# Shaping a nanobody against a DUF2835 protein

The target is a DUF2835 domain-containing protein from Gammaproteobacteria, and the sequence used may be only one domain of it. The site spans the loop from Tyr19 to Ser24, helical residues including Leu16, Val41 and Arg44, strands carrying Leu36, Gln37 and Val60, and the loop from Asn63 to Leu66.

Target sequence: MRSFTFRVNISYQVFLQHYSGAASSAVVMTENGLKLQLPAVRLRPYLTQMGVRGRFQVAVDDNNKLTTLTKLSD

Starting nanobody: QVQLQESGGGLVQAGGSLRLSCAASGTTSRIDVMGWYRQAPGKERELVASIFRDGIANYADSVKGRFTISRDNAKNTVYLQMNSLKPEDTAVYYCAVGVYTDRIGEDPKRYWGQGTQVTVSS

Computed backbone of the complex, before any changes:
Amino acid sequence: MRSFTFRVNISYQVFLQHYSGAASSAVVMTENGLKLQLPAVRLRPYLTQMGVRGRFQVAVDDNNKLTTLTKLSD
Amino acid sequence: QVQLQESGGGLVQAGGSLRLSCAASGTTSRIDVMGWYRQAPGKERELVASIFRDGIANYADSVKGRFTISRDNAKNTVYLQMNSLKPEDTAVYYCAVGVYTDRIGEDPKRYWGQGTQVTVSS
């Protein structure tokens, strides 16, 4: 079980422009310097009129399956 | 796998309306974004409208105010209501869905319908 943290600040307009197509992916930079590709749909629950903003924690199992994605703070 | 069945295309005079439907079947539990693309002869396929599972929609600038996308999650079906049609809207319209993976580093899969012709005459 591995866990990563990352911070994002994606405005509402940018999110719709780049992540509303079928099969879109987001690439984020973890706080320990790794690039992490995840389905953009996993960020959608956190989209507000202010965009997707905050610090997040993602956990994956030994098969790289996403087990949790949670917002830690703004 | 996912299979897509479009319907609702046809010939209509400028100013008219059409409603497209697309039903998804197969392994539909991971479908997230559903949408409509179009391709006119000699042009690239372009996104017309898309809609998330929770109902948030995005539209190409050329159709805003005239087209409305909606979906019925229980039926795994997406609709495109096209009003105030113009000859420039003439194209083959393709339904598309994105199937997300729950693994990092894997690309989501996109599935296409076979397309339905929309022709708008002046």
């Amino acid at each position: 079980m591995r866990s990563f943290t990352f911070r994002v600040n994606i405005s509402y307009q940018v999110f719709l422009q780049h992540y509303s197509g079928a099969a879109s992916s987001a690439v984020v930079m973890t706080e320990n310097g790794l690039k992490l590709q995840l389905p953009a749909v996993r960020l959608r629950p956190y989209l507000t009129q202010m965009g997707v903003r905050g610090r997040f924690q993602v956990a994956v199992d030994d098969n790289n399956k996403l087990t949790t994605l949670t917002k830690l703070s703004d | 796998q996912v299979q897509l069945q479009e319907s609702g295309g046809g010939l209509v005079q400028a100013g008219g309306s059409l409603r497209l439907s697309c039903a998804a079947s197969g392994t539909t539990s991971r479908i997230d974004v559903m949408g409509w693309y179009r391709q006119a002869p000699g042009k690239e396929r372009e996104l017309v409208a898309s809609i998330f599972r929770d109902g948030i929609a995005n539209y190409a600038d050329s159709v805003k105010g005239r087209f409305t996308i909606s979906r019925d999650n229980a039926k795994n079906t997406v609709y495109l209501q096209m009003n105030s049609l113009k000859p420039e809207d003439t194209a083959v319209y393709y339904c598309a869905v994105g199937v997300y993976t729950d693994r990092i580093g894997e690309d989501p899969k996109r599935y296409w319908g076979q397309g339905t012709q929309v022709t708008v005459s002046s």

Residues are numbered sequentially along each chain, not by an antibody scheme. All structures and binding changes here were computed, not measured. Each step made one substitution in the reference, meaning the best design up to that point.

## The flank of CDR2 and the CDR3 loop

The first substitution was N58S, in CDR2. The binder's Asn58 rested against target Leu16 and hydrogen-bonded to Ser20. By the prediction, this was a non-event for binding, and the reference stayed. Serine only grazed those residues, suggesting that the asparagine's contacts were worth little.

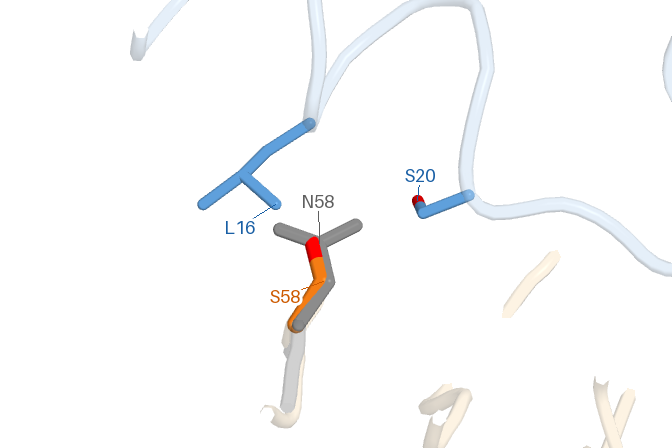
N58S beside target Leu16 and Ser20, with the old side chain gray, the new one orange and target residues blue. In every panel, a dashed line is a polar contact in that particular model; the discussion ignores those that don't recur across predictions.

Next came G105L in CDR3, where glycine made a backbone-to-backbone hydrogen bond with target Gln37. The variant's predicted affinity about matched the reference, and it was set aside. Leucine kept the bond, which needs no particular side chain, and added contact with target Leu36 to no evident benefit.

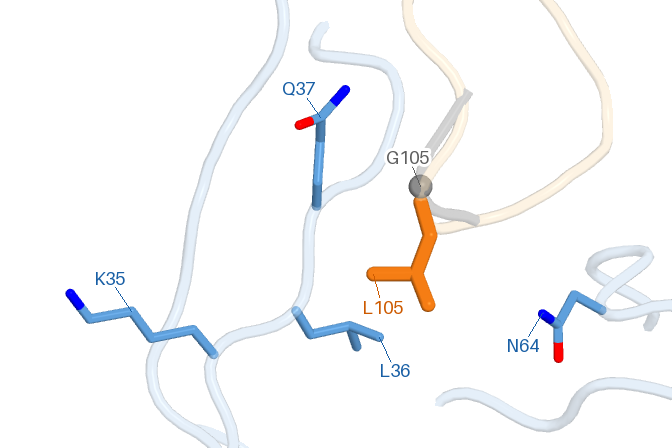
G105L with target Lys35, Leu36, Gln37 and Asn64.

D107T replaced a CDR3 aspartate that hydrogen-bonded to target Gln37. With it, modelled affinity was essentially preserved, so the reference stood. Threonine also bonded to Gln37, while binder Phe52 picked up target Val41 and binder Pro108 picked up Pro39. A neutral hydroxyl apparently served as well as a negative charge.

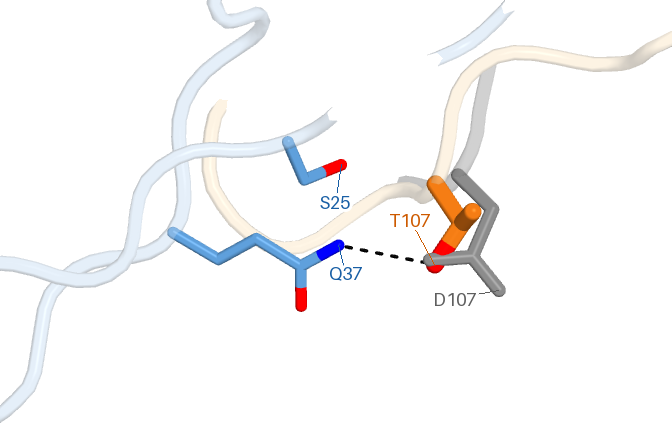
D107T with target Ser25 and Gln37.

## CDR2 at the helices and CDR3 at the Ala22 loop

I56L changed a CDR2 isoleucine that leaned on target Arg44. The prediction was a large gain for binding, and this became the reference. Leucine kept Arg44 and also reached target Leu16. Elsewhere, binder Phe52 gained Val41 and binder Ile104 lost Leu36. Leucine branches one carbon farther from the backbone than isoleucine, which probably let it bridge Leu16 and the nonpolar stem of Arg44.

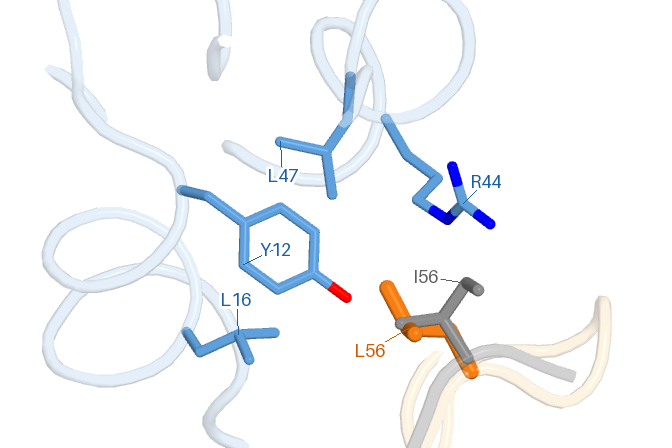
I56L among target Tyr12, Leu16, Arg44 and Leu47.

N58G removed the side chain of binder Asn58, which now hydrogen-bonded to the backbone of target Leu16 besides its earlier contacts. The variant's computed affinity was level with the reference, which was retained. Glycine had no lasting contact with the target. As with serine, the asparagine looked dispensable despite its hydrogen bonds.

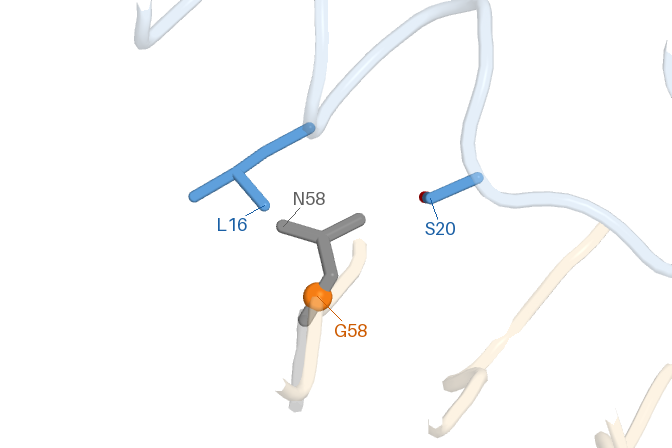
N58G beside target Leu16 and Ser20.

R110H altered a CDR3 arginine that lay against target Ala22 and Ala23 and hydrogen-bonded to the Ala22 backbone. Here predicted affinity fell steeply, and the substitution was dropped. Histidine touched only Ala23, although binder Ile104 regained Leu36. The shorter ring probably could not reach the backbone as arginine had.

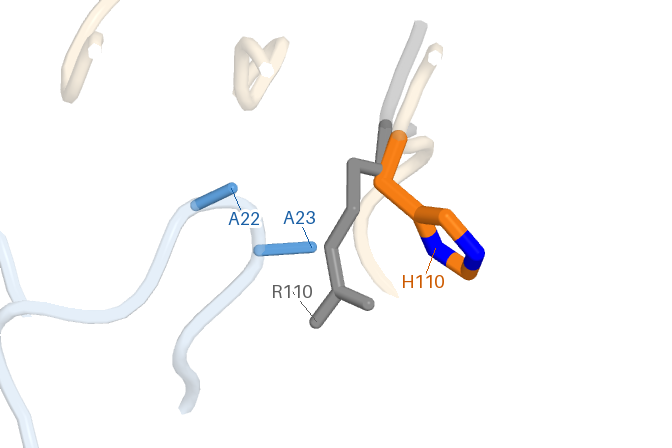
R110H next to target Ala22 and Ala23.

F52Y added a hydroxyl to the CDR2 ring nestled among target Phe15, Ser20, Val41 and Arg44. In the model this was a loss for binding, so phenylalanine stayed. Tyrosine hydrogen-bonded to the backbone of target Tyr19 but lost Phe15. The new bond seemingly did not repay the lost aromatic contact and the cost of taking a hydroxyl out of water.

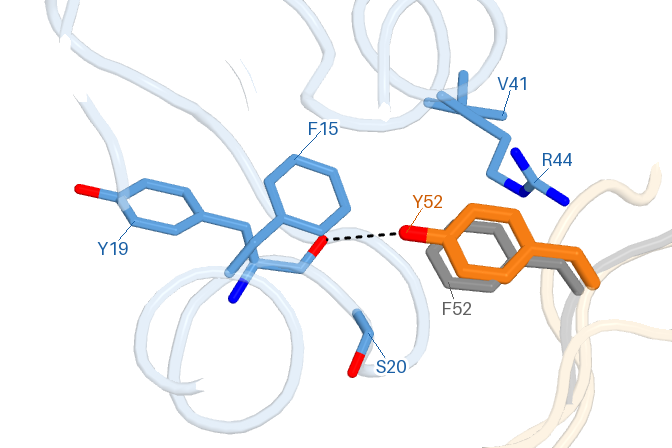
F52Y among target Phe15, Tyr19, Ser20, Val41 and Arg44.

P108Y replaced a CDR3 proline resting on target Ala23. The variant's predicted affinity decreased, and it was not kept. Tyrosine touched both Ala23 and Ser24, but binder Ile104 lost its side-chain contact with target Asn64. Proline's rigidity may have helped hold CDR3 in shape.

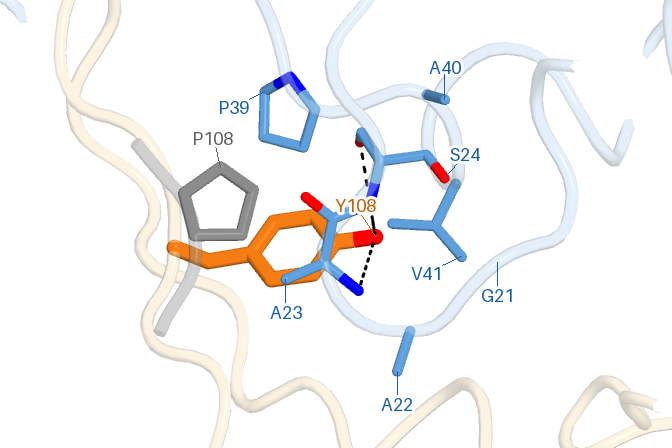
P108Y with target Gly21 through Ser24 and Pro39 through Val41.

## The middle of CDR3 and the Arg44 patch

T101N changed a CDR3 threonine that only brushed target Pro39. With this substitution, modelled affinity climbed, and the variant became the reference. Asparagine itself merely grazed target Lys65, but its neighbors shifted. Binder Ile104 regained Leu36, Asp107 hydrogen-bonded to Ser25, and Pro108 reached Ser24. Binder Asp102 and Arg103 stopped lying against Lys65 and Asn64, respectively. The benefit was probably indirect, arising from how the loop settled.

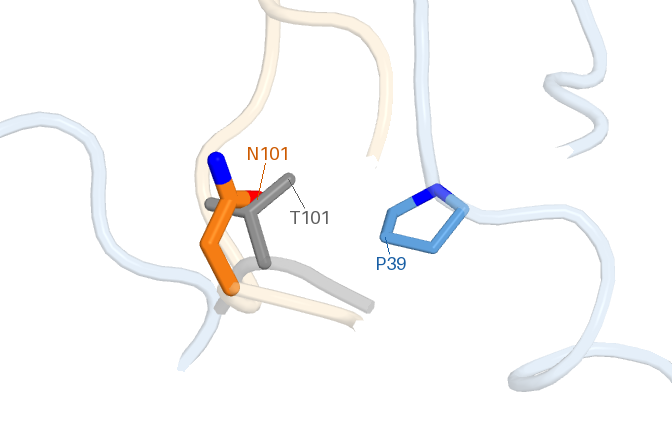
T101N near target Pro39.

D54S replaced the CDR2 aspartate that formed a salt bridge with target Arg44. The computed result was a heavy loss for binding, and the reference stood. The variant could not be placed reliably on the target, leaving no new contacts to inspect. Serine is short and uncharged, so the missing salt bridge was the likely cause.

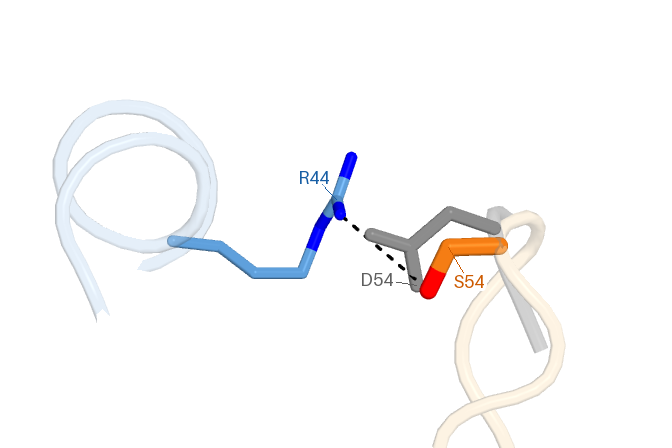
D54S opposite target Arg44.

I104V trimmed a CDR3 side chain that touched target Leu36, Val60 and Asn64, at a position also joined to Asn64 by a backbone hydrogen bond. Predicted affinity increased, and the variant took over as the reference. Valine kept all of this and added target Leu66, while binder Pro108 lost Ser24. The smaller side chain may have seated more comfortably in this hydrophobic patch.

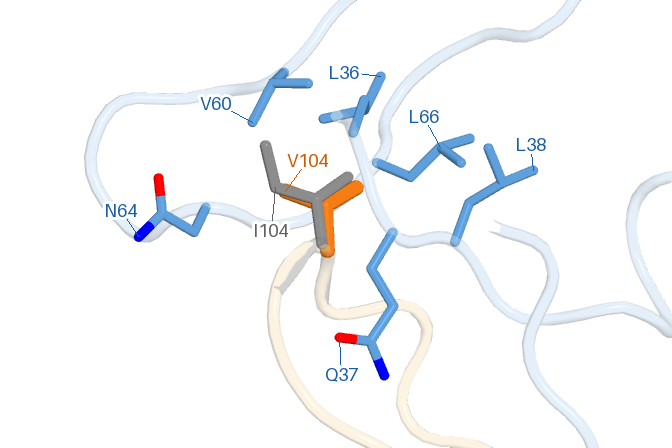
I104V among target Leu36, Gln37, Leu38, Val60, Asn64 and Leu66.

L56I restored the original residue where binder Leu56 bridged target Leu16 and Arg44. With isoleucine back, expected affinity dropped sharply, so leucine remained. The Leu16 contact vanished, as did the bond from binder Asn58 to Ser20 and the hold of binder Tyr100 on Ala23. Seen in both directions, the swap supported the idea that side-chain shape mattered here, since the two residues are the same size.

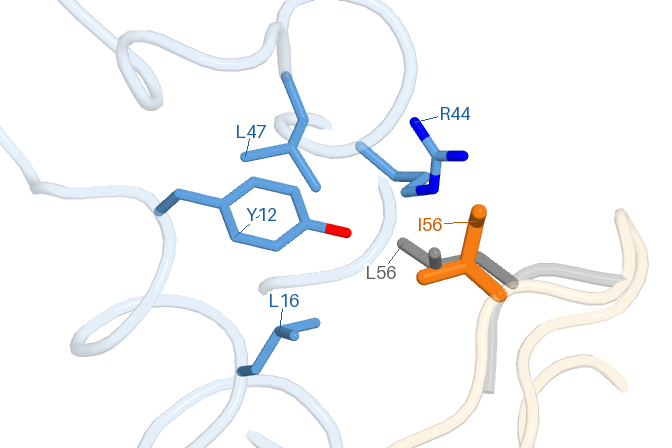
L56I among target Tyr12, Leu16, Arg44 and Leu47.

## The surface facing Ser20 to Ser24

G98F put a ring on a CDR3 glycine that lightly touched target Ala22 and Ala23. The prediction was a large loss for binding, and glycine was kept. Phenylalanine met target Gly21 and Ser24, and binder Pro108 regained Ser24. However, binder Val33 lost Gly21 and Ala22, and framework Tyr37 lost its hydrogen bond to the Ala22 backbone. The ring probably pushed the target loop out of its seat.

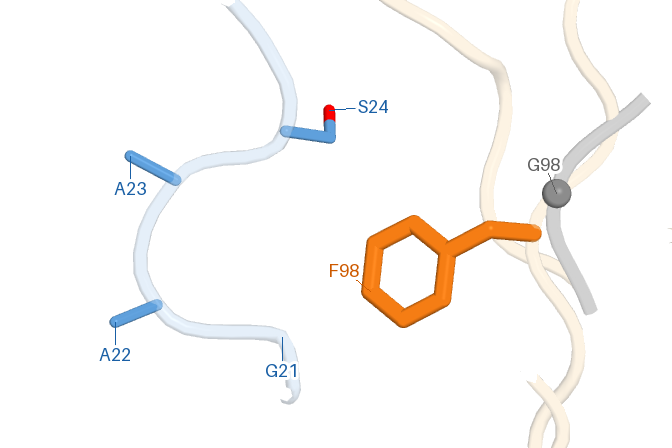
G98F against target Gly21, Ala22, Ala23 and Ser24.

V33M lengthened the CDR1 valine that sat against target Gly21 and Ala22. The variant's modelled affinity was far below the reference, and it was discarded. Methionine added contacts with target Ser20 and Val41, but binder Ser50 lost a hydrogen bond to Ser20, and binder Tyr100 lost its bond to the Ala23 backbone. The extra length may have crowded the loop.

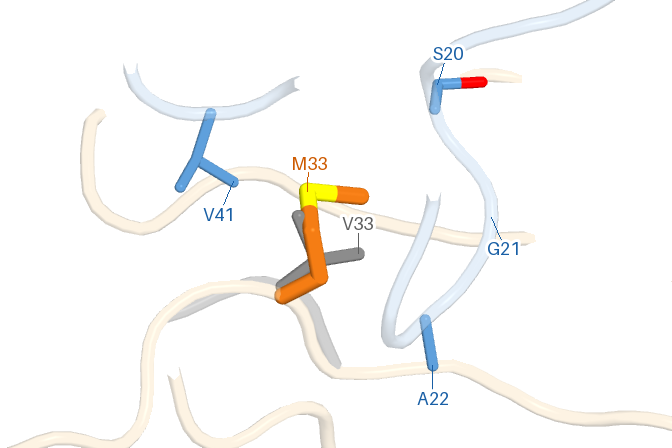
V33M with target Ser20, Gly21, Ala22 and Val41.

V33A shortened the same valine beside target Gly21 and Ala22. Predicted affinity again fell steeply, so valine stayed. Alanine hardly reached Ser20, Gly21 or Ala22, and the bonds from binder Asn58 to Ser20 and Asp107 to Ser25 disappeared. Binder Arg30 moved away from the like-charged target Lys65, evidently without compensating. Taken with methionine, this suggested a space closely matched to valine.

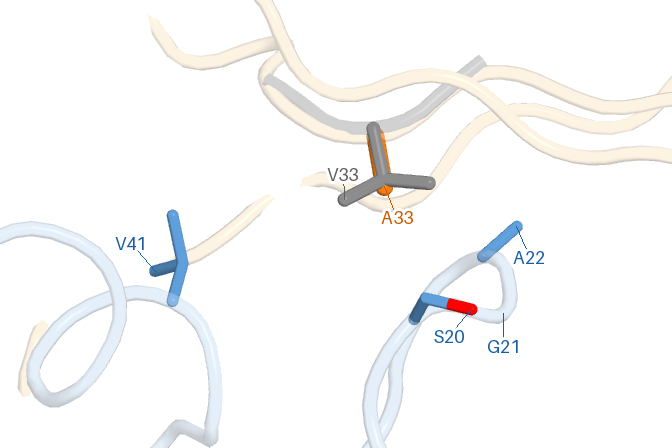
V33A with target Ser20, Gly21, Ala22 and Val41.

## The edge of CDR3 and the base of CDR2

N101F replaced the binder asparagine that grazed target Lys65. As computed, this was a loss for binding, and the reference held. Phenylalanine found no steady partner on the target. Binder Asp102 came to lie against Arg42, while binder Arg110 no longer lay against Ala22. Direct contacts did not explain the result, but as with T101N, the position may have acted through loop shape.

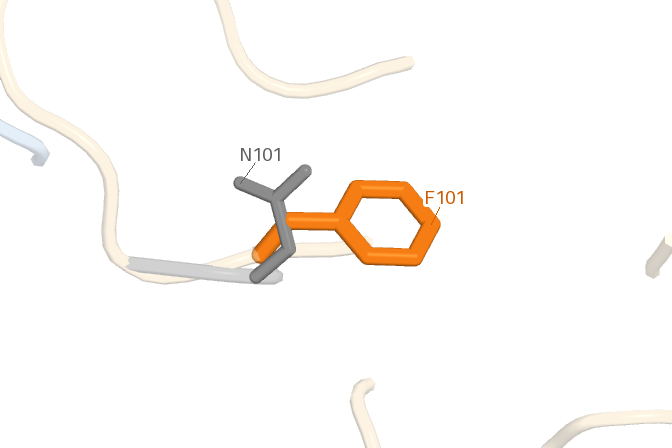
N101F, with no target residue close enough to be drawn.

S50R changed a CDR2 serine that hydrogen-bonded to both the backbone and side chain of target Ser20. The variant's predicted affinity decreased greatly, and it was not adopted. No trustworthy bound arrangement emerged. A long, charged arginine plausibly had no room where a small hydroxyl had fitted.

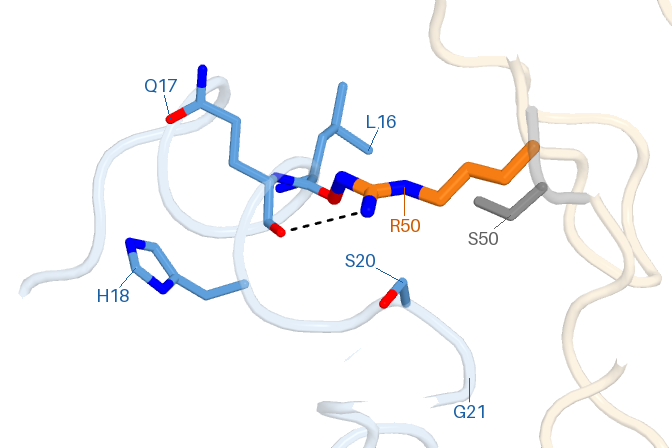
S50R near target Leu16, Gln17, His18, Ser20 and Gly21.

## The resulting interface

The best design carried I56L, T101N and I104V. It was predicted to bind far better than the start, with a confidently modelled interface.

Final nanobody: QVQLQESGGGLVQAGGSLRLSCAASGTTSRIDVMGWYRQAPGKERELVASIFRDGLANYADSVKGRFTISRDNAKNTVYLQMNSLKPEDTAVYYCAVGVYNDRVGEDPKRYWGQGTQVTVSS

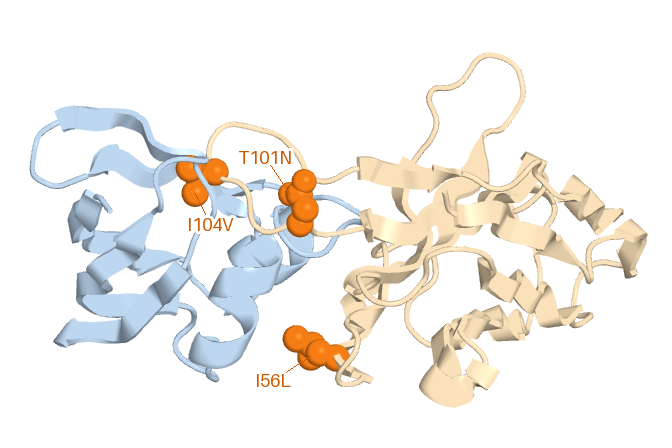
The whole final complex, with the target pale blue, the binder pale orange and side chains that differ from the start as orange spheres.

At the target's helices, the predictions favored phenylalanine at binder position 52 against Phe15 and Val41, a negative charge at 54 opposite Arg44, and leucine at 56 to span Leu16 and Arg44. Around the target's Ser20 to Ser24 loop, they favored a close fit from the binder's Val33, Ser50 and Gly98, with Arg110 reaching the Ala22 backbone and proline at 108.

Along the rest of CDR3, they favored a compact hydrophobic valine at 104 against target Leu36, Val60 and Leu66, and a polar asparagine at 101. Binder positions 58, 105 and 107 tolerated the substitutions tried without gaining from them.

The predictions argued against adding bulk at binder positions 33, 50, 98, 101 or 108, shortening 33 or 110, returning 56 to isoleucine, adding a hydroxyl at 52, or removing the charge at 54. They favored side chains that fitted without disturbing their neighbors over those that simply touched more of the target.